The target was a bacterial mRNA interferase toxin of the RelE/StbE family, from a type II toxin-antitoxin system. The site lay mainly on its N-terminal strand and the helices that follow.

Target sequence: MYKVVYLEQVEADLKKLDKPVIRKILDRVEKYLAQDPKGIGKPLKGEFQGYWRYRWGDYRVIYKISEKEILIAVLRIAHRKSVYEQ

The starting binder was an antibody Fv: VH: EVQLQQFGAELVKPGASVKISCKASGYILNFLRFDWVKQSHGKSLEWIGDIYSLVSLPVYNQKFKGKATLTVDKSSSTAYMELRSLTSEDTAIYYCARFTSFTLTHWGQGTSVTVSS VL: DIVMTQSPSSLSVSAGEKVTMSCKSSQSLLDKKDNEDLLAWYQQKPGQPPKLLISGASTRASGVPDRFTGSGSGTDFTLTISSVQAEDLAVYYCQNKTLDRLTFGAGTKLELK

Predicted starting complex, target first:
């Protein structure tokens, strides 16, 4: 439903992950996050206000939602310990 | 409104290689997954493999490892499949498709590869 | 590897009749975490590429007529056409998805008498 765009940092983020993890996360983003980004994600607070987080195991997907363009901009895909380092 | 453009036919000799293309247009973002499917005359569909454009991460059906090589040009949204060491068993229609929501939602018209003896 | 078995291999029916075709997998296709069967149905008319009909075993793709119904779960799946039309002449394929593989059934060919 929502279109998905990945920002430049995401390519570098994915290269740090194991190949099976990359495939699983990407397939889930394209299926579930794109279908219901507000239902399966959680809005962030504080310094990350305006951003959203989708959790899968030890991994996090950080994104923004554009309702006008019906679009999700994915900013980070990383292990929970490193996802906020940007 | 995604469209996948493939060229219609290739006639090649046994032992040669062929490289076929699949250009995505319409809804174009910096990330696409391309899947490739073989269909021999009178036979079922066979999944060859896929490639994610963002990280150039090809995955192959074991049957096609060594036969097919998948690459992608991210800047032109074009996927490529090279078939090597062609035999009559490689004569088939080869589809590219876009994978979304766990399914192949958009299909190219196919490229017919004929390997003549 | 998951084996997909479709039956029958062909059907010949009159327009307006109800048809049912089967797809069985050698392993469960149910994704327990998300409670979704990873099974799709495709229609391939003569001279055309395949077209997605059904995803998640039972969800019709956009523009697919209501006469097409997918059902089943786990290992046993059914595609039903409640009243066959002339334009439904095609081969119907089921397909599963795993993390690193897609697998198609051999197809069921639908012919009109």
């Amino acid at each position: 439903m929502y279109k998905v765009v990945y920002l430049e940092q995401v390519e570098a983020d994915l290269k740090k992950l194991d190949k099976p993890v990359i495939r699983k996360i990407l397939d889930r983003v394209e299926k579930y996050l794109a279908q219901d980004p507000k239902g399966i994600g959680k809005p962030l607070k504080g310094e990350f206000q305006g951003y959203w987080r989708y959790r899968w195991g030890d991994y996090r997907v950080i994104y923004k939602i554009s309702e006008k363009e019906i679009l999700i901009a994915v900013l980070r895909i990383a292990h929970r310990k490193s996802v906020y380092e940007q | 409104e995604v469209q996948l453009q493939q060229f219609g036919a290739e006639l090649v000799k046994p032992g040669a290689s062929v490289k076929i293309s699949c250009k995505a247009s319409g809804y174009i973002l910096n990330f696409l997954r391309f899947d490739w499917v073989k269909q021999s005359h009178g036979k079922s569909l066979e999944w060859i493999g896929d490639i994610y454009s963002l990280v150039s991460l090809p995955v192959y059906n074991q049957k096609f490892k060594g036969k097919a090589t998948l690459t992608v040009d991210k800047s032109s949204s074009t996927a490529y499949m090279e078939l090597r060491s062609l035999t009559s068993e490689d004569t088939a229609i080869y589809y590219c498709a876009r994978f979304t929501s766990f399914t192949l939602t958009h299909w190219g018209q196919g490229t017919s590869v004929t390997v003549s003896s | 590897d998951i084996v997909m078995t479709q039956s029958p291999s062909s059907l010949s029916v009159s327009a307006g009749e109800k048809v049912t075709m089967s797809c069985k997998s050698s392993q469960s296709l149910l994704d327990k975490k998300d409670n979704e069967d990873l099974l799709a149905w495709y229609q391939q008319k003569p001279g055309q590429p395949p077209k997605l009909l059904i995803s998640g075993a039972s969800t019709r793709a956009s523009g697919v007529p209501d006469r097409f119904t997918g059902s089943g779960s786990g290992t046993d799946f059914t595609l039903t056409i409640s009243s066959v039309q002339a334009e439904d002449l095609a081969v119907y394929y089921c397909q599963n998805k795993t993390l690193d593989r897609l697998t198609f059934g051999a197809g069921t060919k639908l012919e009109l008498k």

Structures and the effects of swaps were computed rather than measured, with each effect inferred from how a structure prediction model rated the interface. Each design was built on and compared with the best so far, called the baseline. Antibody residues are labelled VH or VL and numbered sequentially along each chain.

## Design 1

Swapping VH Asn30 to Thr and VH Phe102 to Ser decreased predicted affinity. VH Asn30 had hydrogen-bonded to the backbone of target Tyr6, whereas threonine rested against target Val4 and Val5. The phenylalanine had covered target Asp27, Lys31 and Tyr32, but serine only grazed Lys31. VH Arg33 also lost its salt bridge to target Asp27. Either swap could have been responsible.

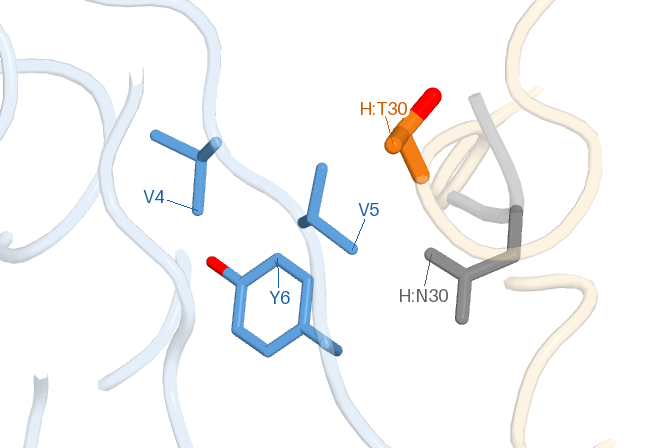
VH Asn30 to Thr, with the old side chain in gray, the new one in orange, and target Val4, Val5 and Tyr6 in blue. Here and below, any dashes link polar atoms that lie close in one sampled model; the text counts only contacts that most of the models share.

## Design 2

With VH Leu54 to Asp and VL Asp34 to Glu, predicted affinity fell sharply. The leucine had nestled against target Tyr6, Glu11 and Leu14, while VL Asp34 had paired with target Arg28. The new complex could not be modelled reliably, but a carboxylate probably suited neither the hydrophobic patch nor the negative charge of target Glu11.

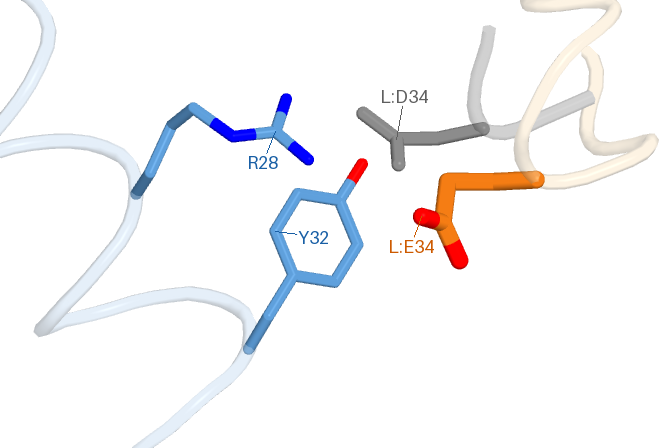
VL Asp34 to Glu, beside target Arg28 and Tyr32.

## Design 3

VH Leu57 to Val had a negative predicted effect. Leucine had reached target Lys19 and Ile22, while the shorter valine reached only Lys19. VL Leu99 also stopped packing against target Arg23, so a looser fit was the likely cause.

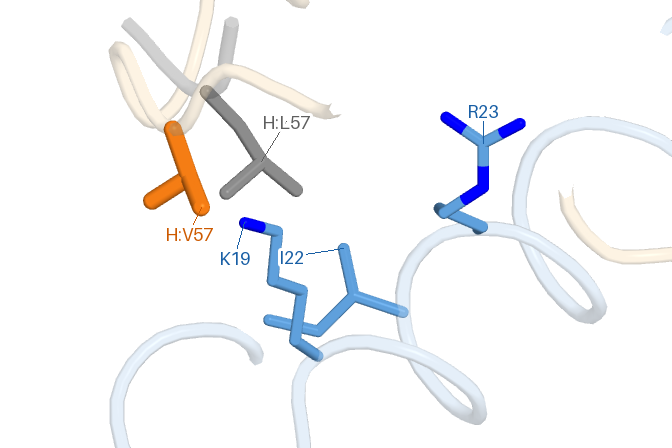
VH Leu57 to Val, near target Lys19, Ile22 and Arg23.

## Design 4

After VH Val55 to Arg, the antibody was predicted to bind far worse. Valine had sat against target Leu14. No dependable structure emerged, though a long, charged side chain plausibly fitted poorly at this nonpolar spot.

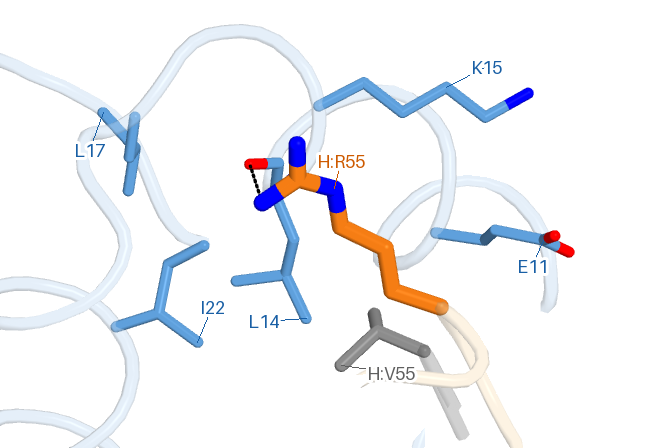
VH Val55 to Arg, among target Glu11, Leu14, Lys15, Leu17 and Ile22.

## Design 5

Combining VH Asp50 to Glu with VH Tyr52 to Trp greatly decreased predicted affinity. The aspartate had formed a salt bridge with target Arg23, and the tyrosine had lain against target Arg23 and Leu26 while hydrogen-bonding to Asp27. Both swaps added bulk and may have crowded the helix, but the new arrangement was too uncertain to tell.

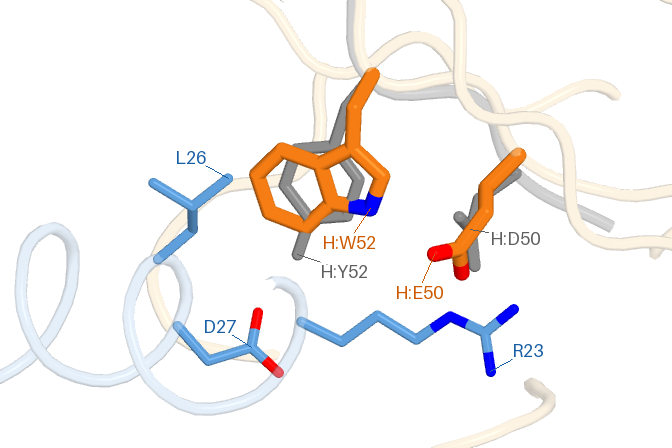
VH Asp50 to Glu and Tyr52 to Trp, facing target Arg23, Leu26 and Asp27.

## Design 6

With VL Lys33 to Glu, predicted affinity rose sharply. Lysine had only brushed target Trp56. Glutamate hydrogen-bonded to it and formed a salt bridge with target Lys24. Placing a negative charge by this basic surface apparently outweighed the loss of the hydrogen bond between VH Asn30 and target Tyr6. This design became the baseline.

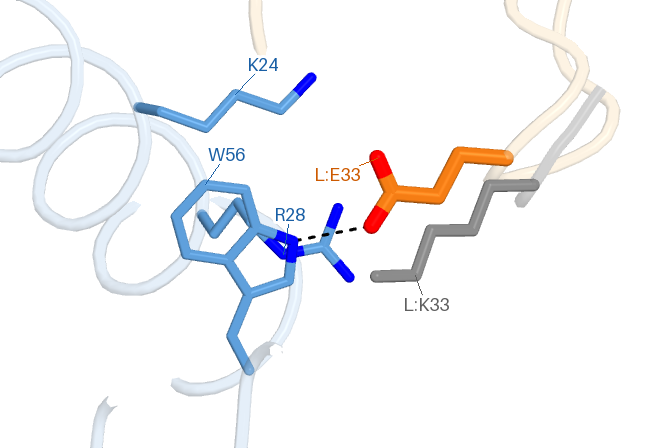
VL Lys33 to Glu, with target Lys24, Arg28 and Trp56.

## Design 7

The design carrying VH Tyr52 to His and VH Phe102 to Ser was expected to be a weaker binder. Histidine stayed against target Leu26 and hydrogen-bonded to Glu30 instead of Asp27. Serine bonded to target Asp27 but gave up the ring's contacts with Lys31 and Tyr32. Salt bridges from VL Glu33 to target Lys24 and from VL Lys97 to target Asp27 also disappeared.

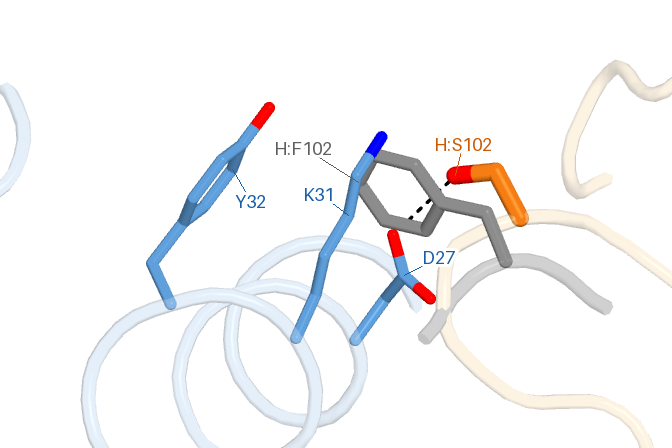
VH Phe102 to Ser, beside target Asp27, Lys31 and Tyr32.

## Design 8

The predicted effect of VH Phe31 to Ala with VL Lys97 to Val was strongly negative. In this baseline the phenylalanine had no consistent target contact, whereas alanine met target Tyr6. Valine could not replace the salt bridge from VL Lys97 to target Asp27, which made that loss the likelier cause.

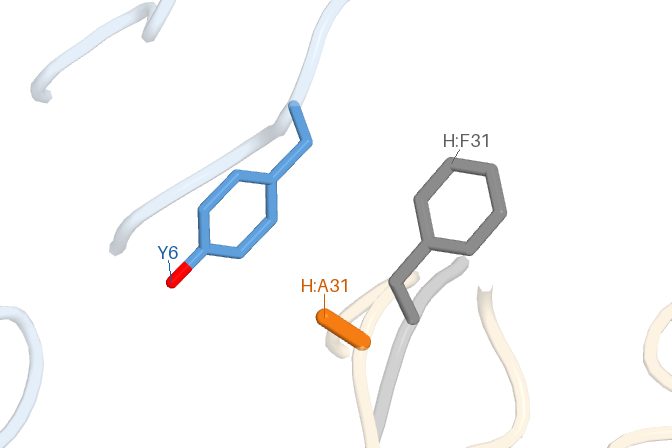
VH Phe31 to Ala, next to target Tyr6.

## Design 9

VH Phe102 to Ser, now on its own, lowered predicted affinity. A backbone hydrogen bond to target Asp27 replaced the ring's broad contact with Asp27, Lys31 and Tyr32. Hydrogen bonds from VH Tyr52 to target Asp27 and from VL Glu36 to target Tyr32 went too, suggesting that the ring also steadied its surroundings.

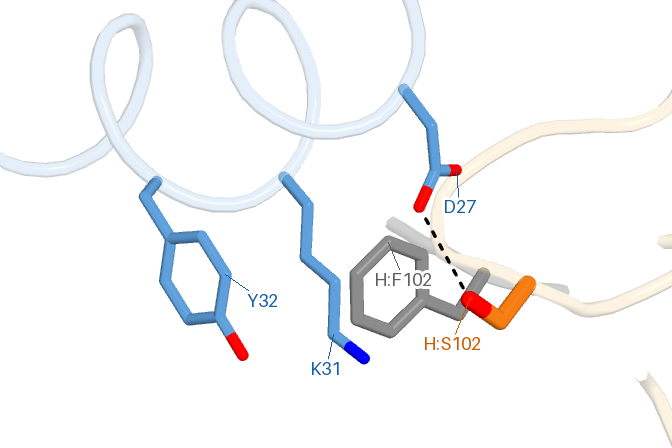
VH Phe102 to Ser, with target Asp27, Lys31 and Tyr32.

## Design 10

Predicted affinity fell steeply after VH Leu54 to Tyr and VH Phe102 to Leu. The antibody could not be placed with confidence, so the cause remained open. Tyrosine may have been too large for the space by target Tyr6 and Leu14, or leucine a poor substitute for the ring against target Tyr32.

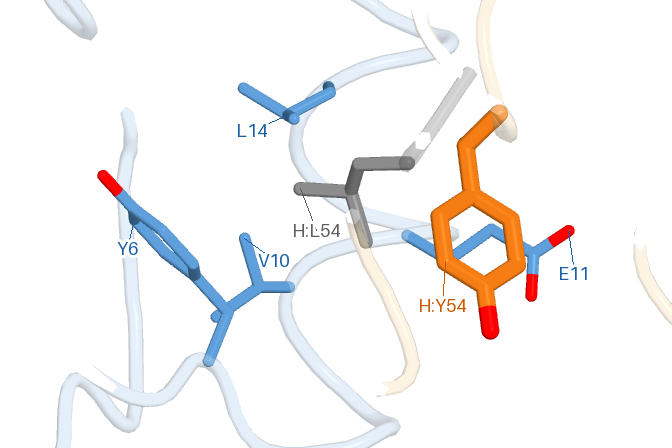
VH Leu54 to Tyr, among target Tyr6, Val10, Glu11 and Leu14.

## Design 11

With VH Phe99 to Ile and VH Phe102 to Asp, the antibody was predicted to bind worse. The first swap removed only a glancing contact with target Asp27. The new aspartate gained a salt bridge to target Lys31 but sat near the like charge of Asp27. That repulsion and the missing ring probably cost more than the ion pair returned.

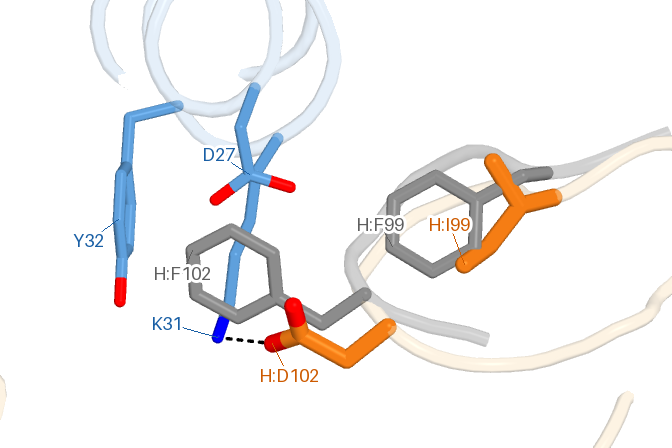
VH Phe99 to Ile and Phe102 to Asp, near target Asp27, Lys31 and Tyr32.

## Design 12

VH Tyr27 to Arg and VL Asp100 to Asn brought a large decrease in predicted affinity. Tyrosine had leaned on target Lys3, while arginine, perhaps repelled by that lysine, found no lasting partner. The asparagine gained a hydrogen bond to target Arg23, which evidently did not compensate.

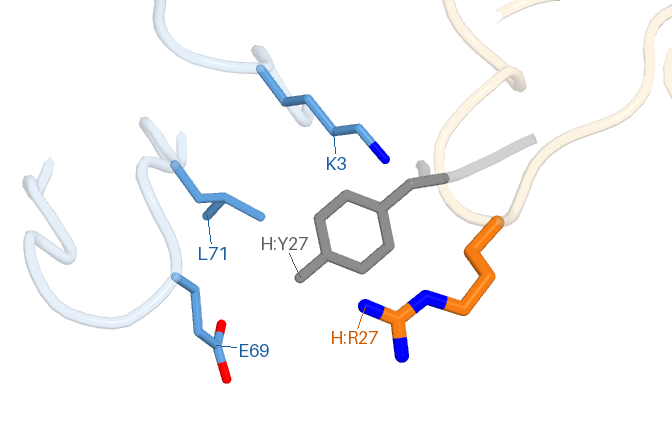
VH Tyr27 to Arg, near target Lys3, Glu69 and Leu71.

## Design 13

Pairing VH Phe31 to Ala with VH Tyr52 to His increased predicted affinity. Alanine again met target Tyr6, and histidine lay against target Leu26 while bonding to Glu30. VH Asn30 regained its bond to the backbone of target Tyr6, and VL Glu33 added a salt bridge to target Arg28.

Both swaps entered the baseline, though neither could be credited alone. Each had appeared in Design 7 or 8, where the accompanying swap had probably caused the setback.

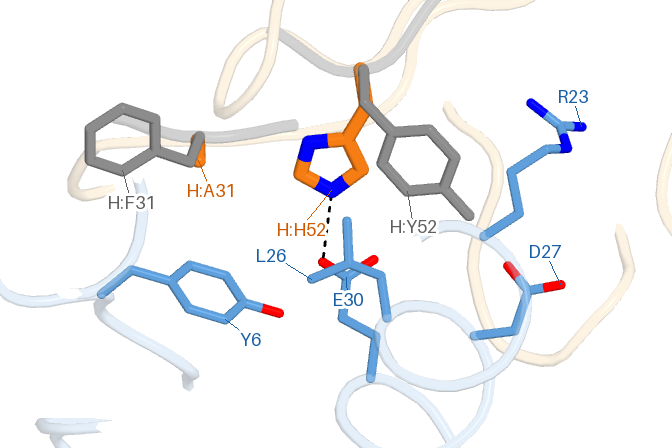
VH Phe31 to Ala and Tyr52 to His, with target Tyr6, Arg23, Leu26, Asp27 and Glu30.

## Design 14

VH Asn30 to Thr with VL Leu30 to Phe was expected to give a much weaker binder. Threonine bonded to the target backbone at Val4 rather than Tyr6, and neither side chain at VL position 30 engaged the target consistently. Target Tyr32 lost contact with VH Phe102 and its bond to VL Glu36, and target Asp27 lost its bridge to VL Lys97. Either swap may have shifted the loops.

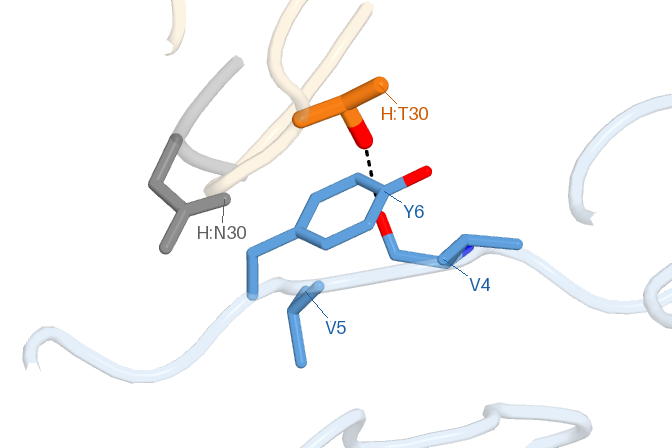
VH Asn30 to Thr, along target Val4, Val5 and Tyr6.

## Design 15

After VH Ile28 to Pro and VH Val55 to His, predicted affinity rose. Isoleucine had made no regular contact, but proline lay along target Lys3, Val4 and Val5, and VH Tyr27 gained a hydrogen bond to the backbone of target Val4. Histidine only skimmed target Leu14 and Ile22, where valine had packed, while VH Leu54 now reached target Leu26. The closer fit to the strand offered a plausible explanation, although the swaps were not separated. Both were kept.

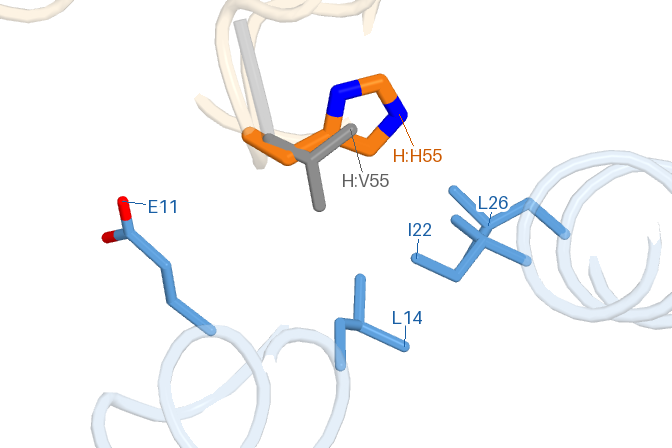
VH Val55 to His, near target Glu11, Leu14, Ile22 and Leu26.

## Design 16

For VH Arg33 to His with VH Ser101 to Lys, the predicted effect was negative. Histidine removed a positive charge near target Arg23, and lysine added contact with target Met1 while retaining Lys31. However, VL Lys97 lost its salt bridge to target Asp27 and now sat near Arg23, perhaps trading one repulsion for another.

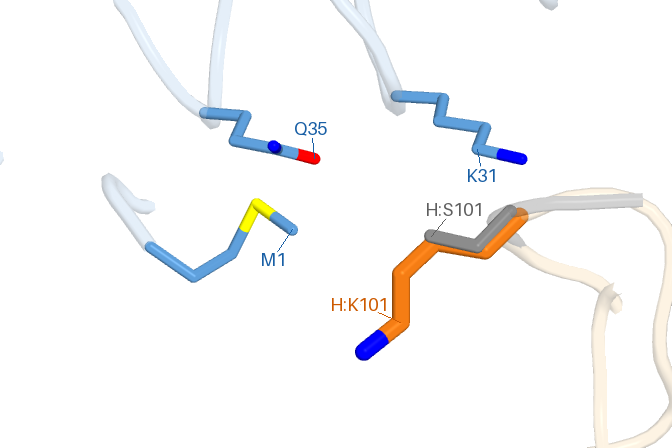
VH Ser101 to Lys, beside target Met1, Lys31 and Gln35.

## Design 17

VH Ser101 to Lys together with VL Asp100 to Ala decreased predicted affinity. Lysine again touched target Met1 and Lys31, and alanine, like the aspartate, hardly reached target Arg23. These contacts did not explain the result.

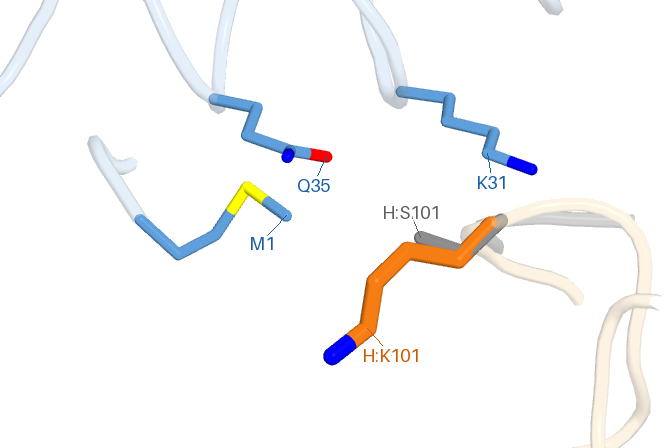
VH Ser101 to Lys, with target Met1, Lys31 and Gln35.

## The resulting antibody

Design 15 was the best overall and was predicted to bind far better than the starting antibody. It carried VL Lys33 to Glu and, in VH, Ile28 to Pro, Phe31 to Ala, Tyr52 to His and Val55 to His.

Final sequence: VH: EVQLQQFGAELVKPGASVKISCKASGYPLNALRFDWVKQSHGKSLEWIGDIHSLHSLPVYNQKFKGKATLTVDKSSSTAYMELRSLTSEDTAIYYCARFTSFTLTHWGQGTSVTVSS VL: DIVMTQSPSSLSVSAGEKVTMSCKSSQSLLDKEDNEDLLAWYQQKPGQPPKLLISGASTRASGVPDRFTGSGSGTDFTLTISSVQAEDLAVYYCQNKTLDRLTFGAGTKLELK

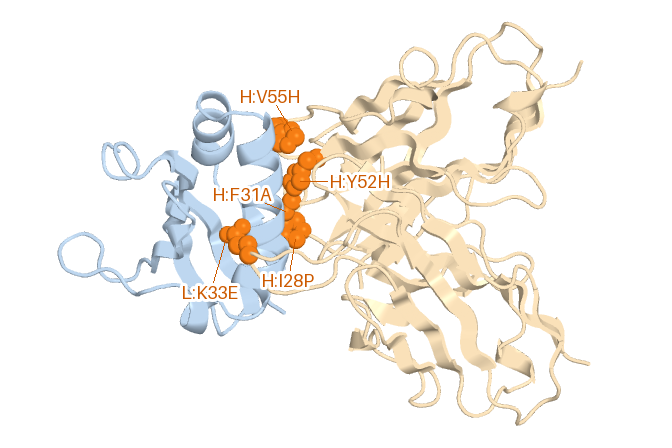
The whole final complex, with the target in pale blue, the antibody in pale orange and the changed side chains as orange spheres.

## What the target wanted

The predictions favored an acidic first VL loop facing target Lys24, Arg28 and Lys31. VL Asp31, Glu33, Asp34 and Glu36 supplied the salt bridges, with the clearest evidence for Glu33. They also favored keeping VL Lys97 paired with target Asp27 and VH Asp50 with target Arg23.

On the helices, the preferred designs had an aromatic ring at VH 102 and leucines at VH 54 and 57. Small VH Ala31 did well together with hydrogen-bonding VH His52. Along the target's strand, VH Tyr27, Pro28 and Asn30 combined close packing with hydrogen bonds to the backbone.

The predictions argued directly against serine at VH 102, arginine at VH 55 and valine at VH 57. Less certainly, because the swaps came in pairs, they discouraged charge or extra bulk at VH 54, enlarging VH 50 and 52 together, arginine at VH 27, threonine at VH 30, lysine at VH 101 and removing the charge at VL 97.